# Designing a minibinder against an oncomodulin-1-like protein

The target is an oncomodulin-1-like protein from Elasmobranchii.

Target sequence: MQVLLATALDSVDHERITMKITDFLAAGDVAAALAECKDPGSFQLKKFCKTSGLAKKSVKEIEQIFAILDDNKSGFIEKSELRSFLQYFVPQARKLSDSEMDSFVSAGDADGDGKINLSEFQNLLTT

Starting minibinder: QQQQQQRRRRRYSEEERREVIRIMEIILRVLMRKLRRLIEKLRNLVRMYRQNGGADSRIFRVVYRRIMRRIFRIRRAIRELEEQRRELQQ

This is the structural model for those sequences.
């Protein structure tokens, strides 16, 4: 019984992980944010965070969102991970363009290493 | 030049409105699929508990409540999104 219940609990947690970021945000806000940046080149991080509600999340929630985006658990969000940023919200969303990825990293990357750590990510979302 | 967003409460151009509705429909399908899977997991949990004569009832109740809370949250998200979509379609 305990093994079967632990397996059932793991299955529930796994399904949550598959849809993680939308668990933190209102679905209508996510839809509006994605519609605002539907055209390639039109993505602006601060506007997206404001419309989607990411800008209003607590420090703990931002930490959880960072962990979702940090696929390889390196402690950083790398430029290559940003290409699919919108697809974490809706799988059918477009990929970011190279210029949009560069702008994203430039906004968050205070030390110029091409990566965004948790502290930089928190600053991006709150300011 | 902070021009008057708050005085001009136009939500969307016609093109933007259609895109928001399309994305809402995608999200609804994802949420409904997730809800269906959770209900199936709940049924399987109850079946396993009964087949084992009700052993480990404390663990069963913890898992049961966790699944039920997720079902409740998803059902509420679906209702709210359907309401928002209906408002935009008018």
């Amino acid at each position: 019984m305990q093994v079967l219940l632990a397996t059932a609990l793991d299955s529930v947690d796994h399904e949550r992980i598959t849809m993680k970021i939308t668990d933190f945000l209102a679905a209508g806000d996510v839809a509006a944010a994605l519609a605002e940046c539907k055209d390639p080149g039109s993505f602006q991080l601060k506007k997206f965070c404001k419309t989607s509600g990411l800008a209003k999340k607590s420090v703990k929630e931002i930490e959880q969102i960072f962990a979702i985006l940090d696929d390889n658990k390196s402690g950083f969000i790398e430029k290559s991970e940003l290409r699919s940023f919108l697809q974490y919200f809706v799988p059918q969303a477009r990929k970011l363009s190279d210029s949009e990825m560069d702008s994203f990293v430039s906004a968050g990357d205070a030390d110029g290493d091409g990566k965004i750590n948790l502290s930089e990510f928190q600053n991006l979302l709150t300011t | 030049q902070q021009q008057q967003q708050q005085r001009r409460r136009r939500r969307y151009s016609e093109e933007e409105r259609r895109e928001v509705i399309r994305i809402m429909e995608i999200i609804l399908r994802v949420l409904m699929r997730k809800l269906r899977r959770l209900i199936e997991k709940l049924r399987n949990l109850v079946r396993m508990y009964r087949q084992n004569g009700g052993a480990d009832s404390r663990i069963f109740r913890v898992v049961y409540r966790r699944i039920m809370r997720r079902i409740f949250r998803i059902r509420r998200a679906i209702r709210e999104l359907e309401e928002q979509r209906r408002e935009l379609q008018q």

All structures and binding outcomes here are computed predictions, not measurements.

## The binder's second helix and its surroundings

The first mutant changes the binder from I to A at position 27 and A to Y at 77. The predicted effect is strongly negative, and the model cannot place the binder reliably. Binder I27, in helix 2, normally rests against target A27, V30 and V90, while position 77 in helix 3 has no stable partner. Alanine may be too short for that hydrophobic patch, although the tyrosine could also interfere.

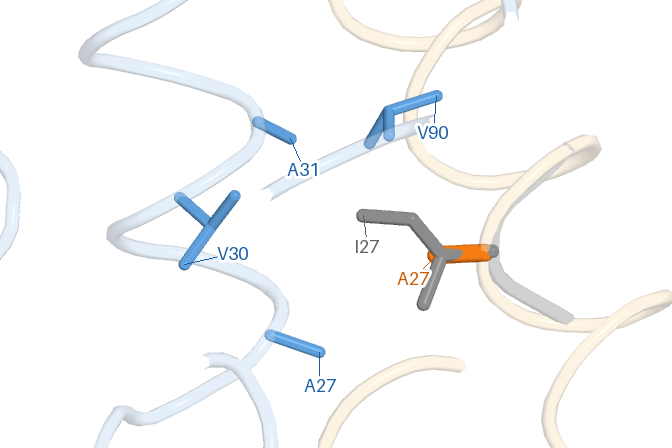
I to A at position 27, overlaid on the earlier design's pose near target A27, V30, A31 and V90, with the old side chain gray, the new one orange and target residues blue. Only one of the repeated predictions is pictured each time, with dashes for its possible hydrogen bonds; the text counts only contacts that most of the models share.

Mutant 2, also made from the starting design, combines Y to Q at position 12, E to I at 15, L to I at 45 and L to R at 81. It is predicted to impair binding severely, leaving no trustworthy complex. Binder Y12 and L45 only graze the target. The likelier costs are removing binder E15's salt bridge to target K38 and putting a charge where binder L81 meets nonpolar target A27.

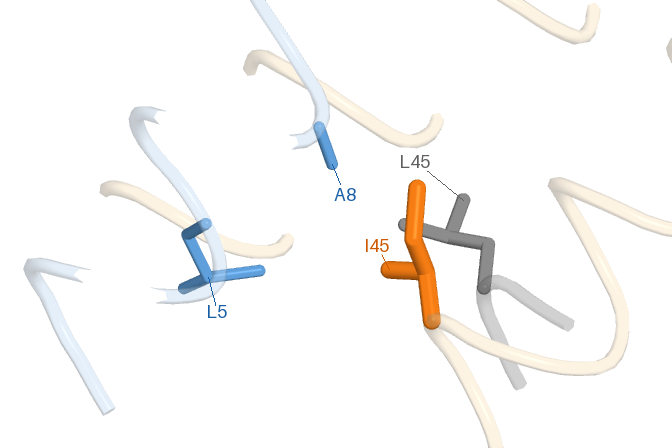
L to I at position 45, beside target L5 and A8.

Next come E to R at position 19, I to M at 27 and R to G at 37. The modelled interface deteriorates sharply, with no dependable docking. Binder E19 lies against target A35 and K38, so arginine could be repelled by that lysine. Methionine is more flexible than the isoleucine it replaces, and glycine may weaken helix 2, although binder R37 has no regular partner.

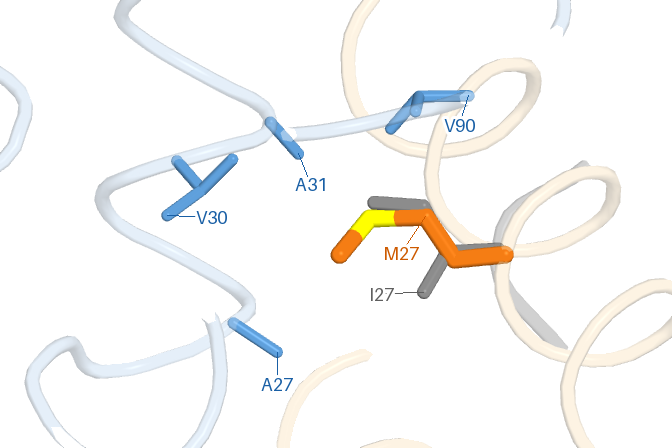
I to M at position 27, with target A27, V30, A31 and V90.

Mutant 4 again has E to R at position 19, now with I to M at 23, M to W at 48 and F to L at 60. This is expected to reduce affinity greatly, and the binder's placement becomes uncertain. Besides the possible charge repulsion, it alters binder I23's fit against target A31, L34 and A35, and adds bulk where binder M48 meets target L4. Binder F60 only brushes target L5.

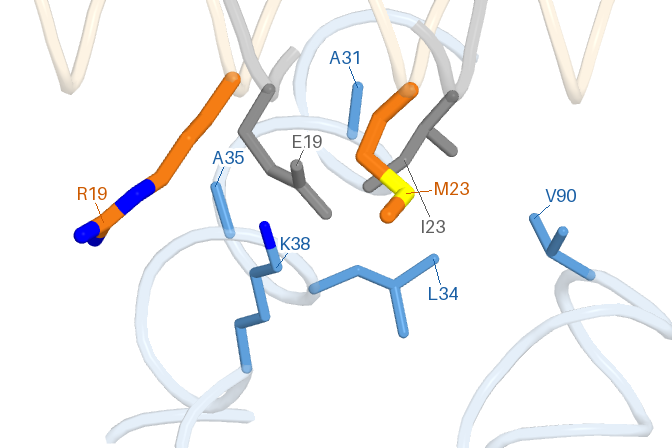
I to M at position 23 and E to R at 19, among target A31, L34, A35, K38 and V90.

The fifth mutant carries E to Q at position 16, I to Y at 27 and L to F at 45. It is predicted to be harmless, with no real gain. Binder Y27 keeps the isoleucine's partners, reaches target T18 and T22, and hydrogen bonds to the backbone of target F89. Positions 16 and 45 contribute little contact. The binder moves, exchanging K41 for R33 as the partner of target E15 and losing contact with target M1, so gains and losses may cancel. The starting design remains the running best.

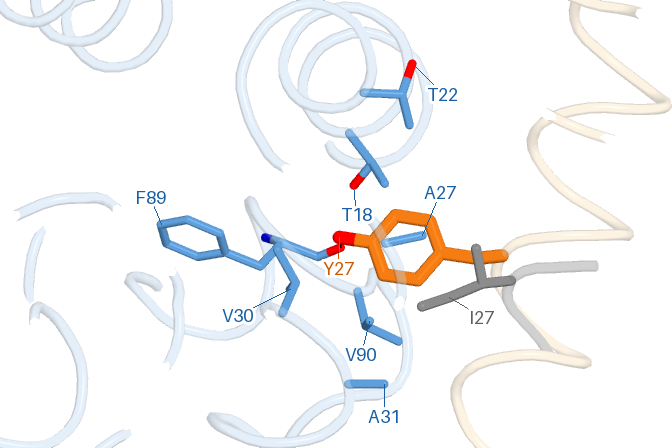
I to Y at position 27, with target T18, T22, A27, V30, F89 and V90.

Mutant 6 makes four substitutions: I to V at position 26, I to E at 27, K to E at 34 and L to W at 45. A large negative effect is predicted, with no credible bound arrangement. A carboxylate at 27 would face a hydrophobic patch, which is costly for a group that prefers water. Shortening binder I26 beside target Q92 may add to this, as may the changes at the lightly engaged positions 34 and 45.

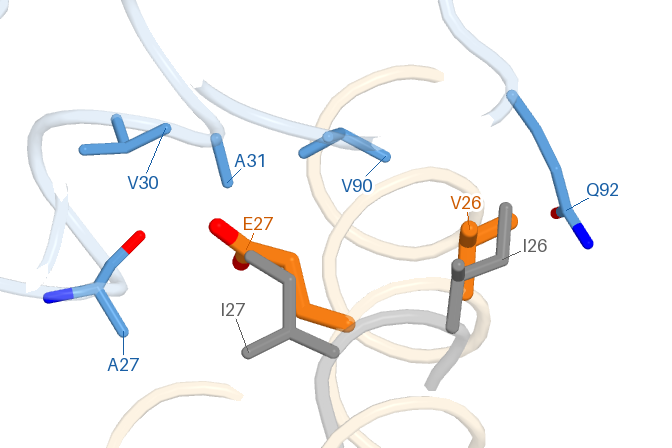
I to E at position 27 and I to V at 26, near target A27, V30, V90 and Q92.

I to A at position 27 returns, paired with N to R at 44. The pair is predicted to be very harmful, and again no reliable complex forms. Binder N44 has no consistent partner. Since alanine at 27 has now fared badly with two different companions, lost packing against target A27, V30 and V90 is the simplest inference.

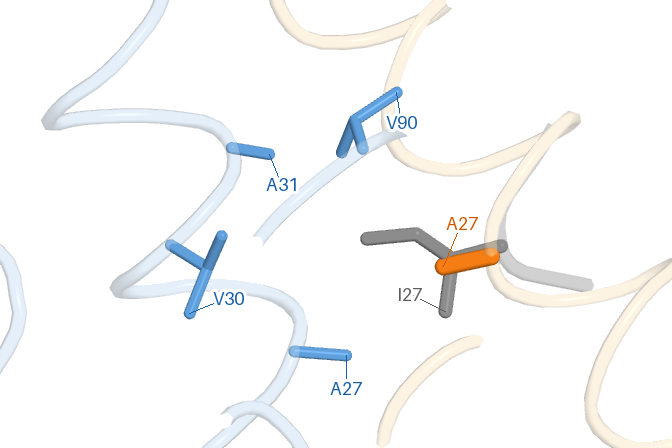
I to A at position 27, with target A27, V30, A31 and V90.

## The flanks of the interface

Mutant 8 has M to I at position 48, I to E at 59 and Q to D at 84. The modelled interface improves, and this becomes the running best. Binder I48 still sits against target L4, E59 keeps target Q2 but releases L5, and D84 stays at the fringe near target G28. Binder K41 loses its salt bridge to target E15. These contacts do not explain the gain.

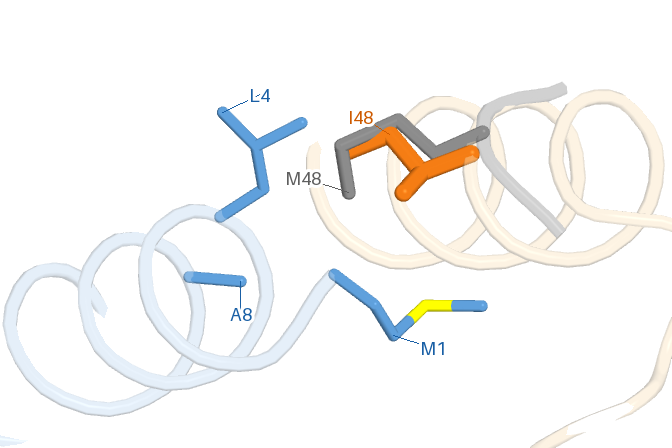
M to I at position 48, beside target M1, L4 and A8.

On this background, E to Q at position 19 is combined with M to L at 24. Predicted affinity falls steeply, and the model finds no convincing placement. Glutamine preserves the size of binder E19 but removes its charge beside target K38. That both arginine and glutamine accompany large losses suggests the acid matters, though branching at position 24, close to target G28 and A31, could contribute.

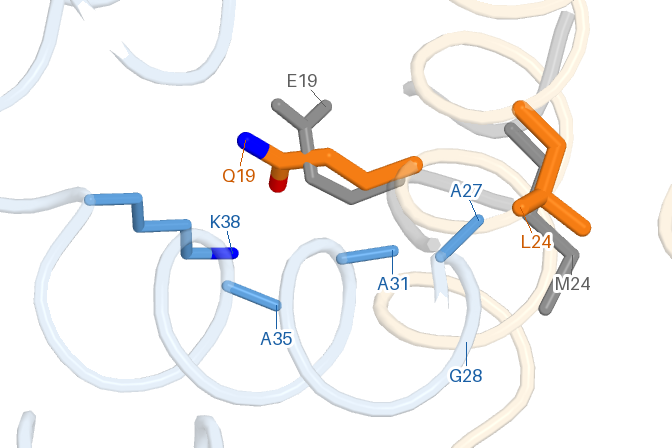
M to L at position 24 and E to Q at 19, with target A27, G28, A31, A35 and K38.

Mutant 10 pairs K to A at position 41 with R to H at 70. The predicted effect is neutral, so it is not carried forward. Binder K41's hydrogen bond to target S11 disappears. At 70, fleeting contacts with target E15, R16, M19 and D23 give way to histidine lying against target R16. Neither original side chain seems essential in this arrangement.

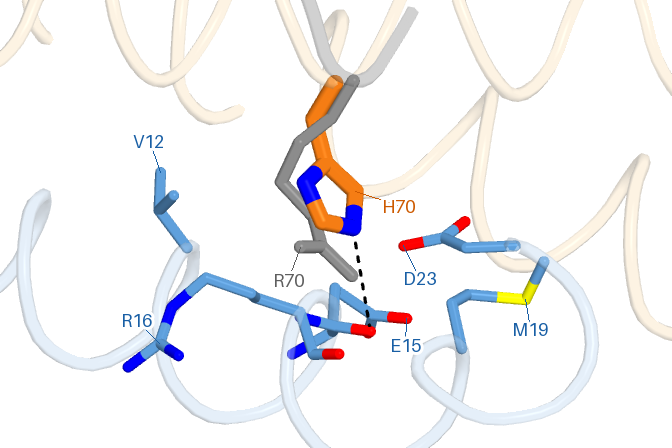
R to H at position 70, with target V12, E15, R16, M19 and D23.

The next set is R to V at position 10, L to E at 45, R to K at 66 and L to F at 81. It is predicted to impair binding badly, leaving the docking unresolved. Binder R10 is peripheral, but L45, R66 and L81 lie against target L5, L9 and A27, respectively. A charge beside a leucine or a ring against an alanine could each disturb the fit.

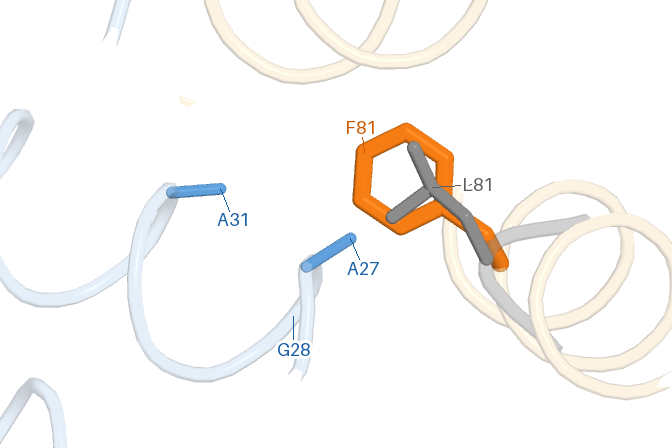
L to F at position 81, near target A27, G28 and A31.

Mutant 12 introduces Y to R at position 12, L to H at 38 and R to L at 73. Predicted binding is essentially unchanged, and mutant 8 remains the running best. Binder L38's contact with target V12 becomes a glancing one between histidine and target E15, and binder K41 lets go of target S11. The new residues at 12 and 73 have no lasting partners. This flank appears tolerant.

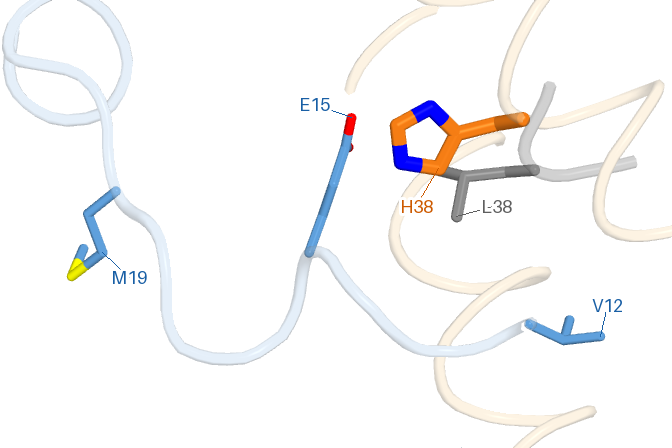
L to H at position 38, with target V12, E15 and M19.

## The face along the target's helices

Mutant 13 brings together R to V at position 8, E to M at 16, I to V at 23 and N to R at 44. It is expected to enhance affinity and becomes the running best. Binder M16 lies across target A35 and E36, where glutamate had no stable contact, plausibly because it adds nonpolar surface and removes an acid near an acid. The smaller binder V23 retains target A31 and L34 but not A35. Binder V8 stays clear of the target, and R44 skims target V12. The binder also repositions, so no single substitution can be credited.

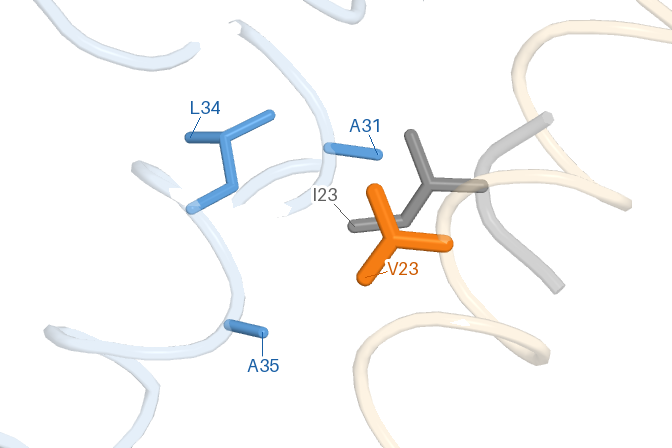
I to V at position 23, against target A31, L34 and A35.

To this design are added K to F at position 34 and N to G at 52. The pair is predicted to improve binding and is carried forward as the running best. Binder K34 only brushed target K20 and T22, whereas phenylalanine nestles against target E15, R16 and M19. An aromatic ring suits methionine and the hydrocarbon stems of charged side chains. Position 52 gives up a faint contact with target L5. The binder resettles, bringing its V23 and I26 onto target V90 and its M24 onto target A31. The ring is the likelier cause, though it is not tested alone.

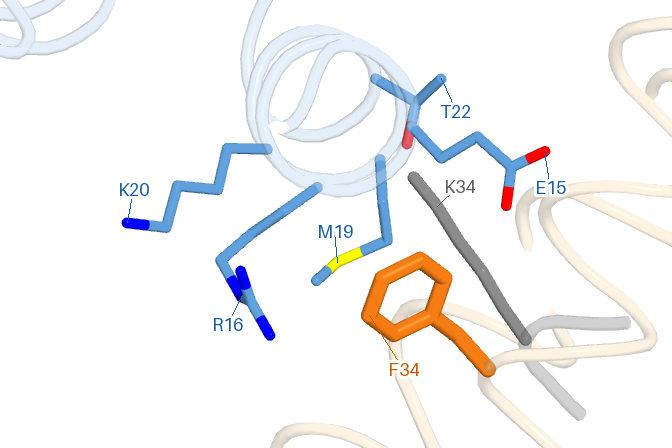
K to F at position 34, with target E15, R16, M19, K20 and T22.

## The region around target M19 and D23

Mutant 15 changes R to K at position 70 and L to F at 81. The modelled interface deteriorates greatly. In the running best, binder R70 now lies against target M19 and forms a salt bridge with target D23. Lysine keeps neither contact and sits near the like-charged target R16. Binder F81 still meets target A27, but the binder slides and its I27 loses that same residue. Keeping a positive charge at 70 is not enough to preserve the bridge here.

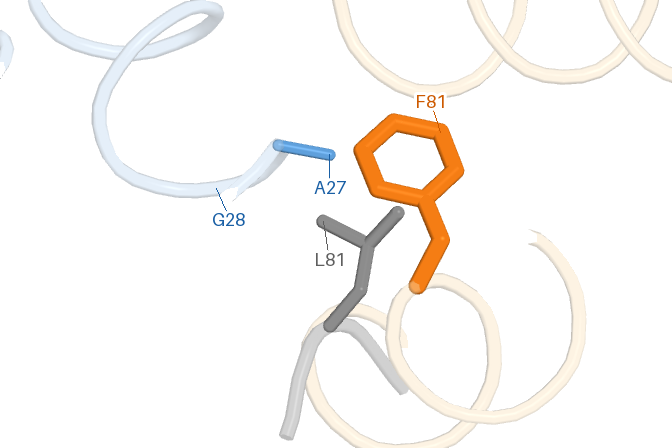
L to F at position 81, beside target A27 and G28.

Mutant 16 combines M to W at position 24, L to G at 31, R to Q at 70 and R to K at 73. It is predicted to be highly harmful, with no dependable complex. Tryptophan may crowd target A31, glycine removes the binder side chain at 31 that covers target M19, and glutamine cannot form a salt bridge with target D23. Binder R73 only grazes that aspartate.

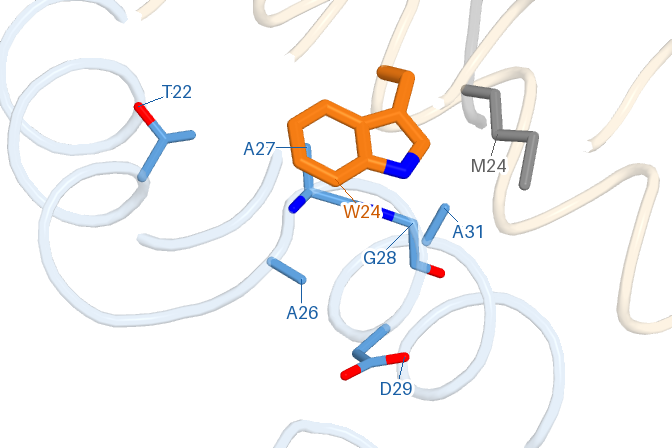
M to W at position 24, overlaid on the earlier design's pose near target T22, A27, G28 and A31.

Next are V to I at position 63, R to H at 70 and A to Y at 77. The predicted effect is large and negative. Binder I63 gains target Q2 and L5, and Y77 hydrogen bonds to target D23. However, binder H70 loses the salt bridge and hardly reaches target M19, while the displaced binder loses its E15 bridge to target K38. Histidine was tolerated in mutant 10, perhaps because R70 then had no firm contacts to lose.

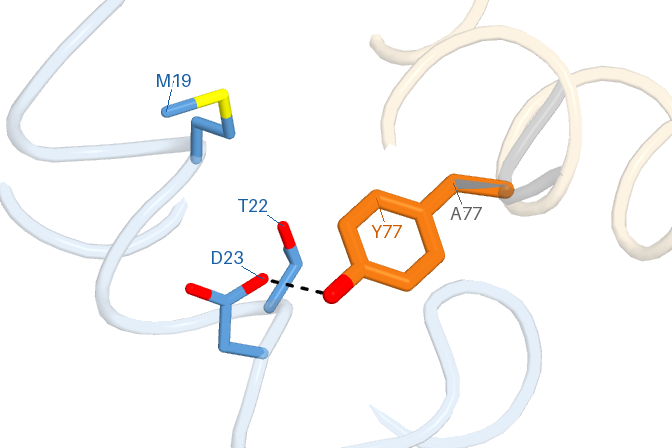
A to Y at position 77, with the old binder overlaid on the new pose near target M19, T22 and D23.

Mutant 18 has V to R at position 8, F to I at 34 and V to I at 46. It is expected to reduce affinity. Positions 8 and 46 stay off the target. Isoleucine at 34 keeps target E15 and M19 but loses R16, and binder V23 and I26 leave target V90. This suggests that the ring's broad face matters beyond being hydrophobic.

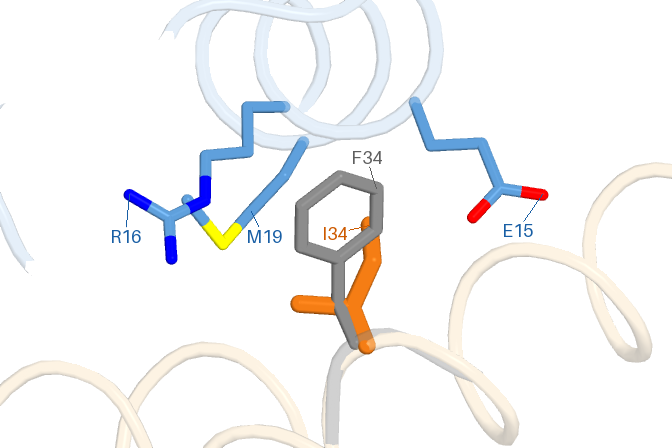
F to I at position 34, with the old binder overlaid on the new pose near target E15, R16 and M19.

Mutant 19 pairs V to R at position 8 with I to T at 74. The modelled interface deteriorates. Binder I74 presses against target M19, which the smaller, polar threonine scarcely reaches. Binder V23 and I26 again leave target V90, and the bridge to target K38 breaks. Poorer coverage of the methionine is a plausible cause, but this mutant and the previous one share arginine at 8, so an indirect effect from there cannot be excluded.

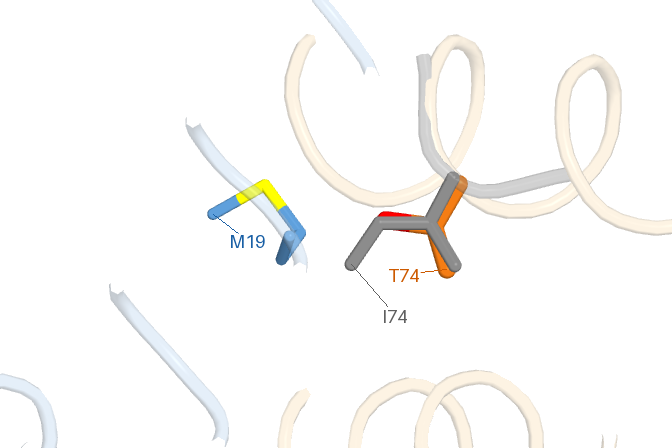
I to T at position 74, with the old binder overlaid on the new pose beside target M19.

## The whole interface

The best design overall is mutant 14, which also carries the substitutions of mutants 8 and 13. Its modelled interface is confident, and it is predicted to bind far better than the starting design.

Final sequence: QQQQQQRVRRRYSEEMRREVIRVMEIILRVLMRFLRRLIEKLRRLVRIYRQGGGADSREFRVVYRRIMRRIFRIRRAIRELEEDRRELQQ

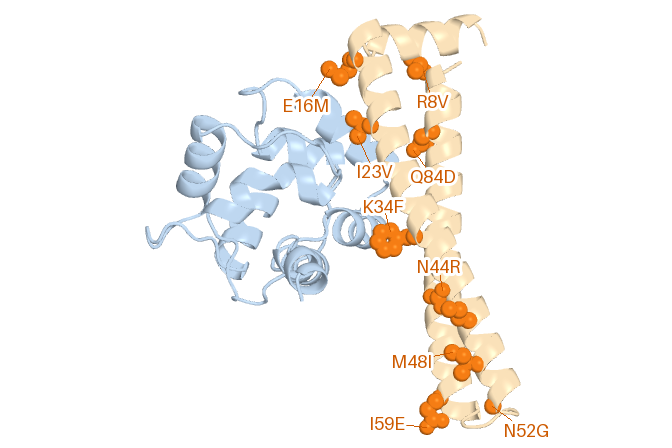
The final complex, with the target pale blue, the binder pale orange and side chains that differ from the start shown as orange spheres.

The predictions favor a nonpolar stripe along binder helix 2. M16, V20, V23, M24, I26 and I27 cover the target's alanine-rich helix and its loop residue V90, with binder L81 alongside at target A27. Position 27 appears to need a substantial, largely nonpolar side chain, with isoleucine or tyrosine accepted. Target M19 anchors a second cluster, made of binder L31, a large hydrophobic residue at 74 and preferably an aromatic ring at 34.

Around these patches, the predictions favor complementary charges: acids at binder positions 15 and 19 beside target K38, arginine at 33 for target E15, and arginine at 70 for target D23. They argue against alanine or glutamate at 27, removing the acid at 19, smaller side chains around target M19, and phenylalanine or arginine at 81. Because every mutant carries several substitutions, these preferences are inferences, firmest where the same pattern recurs.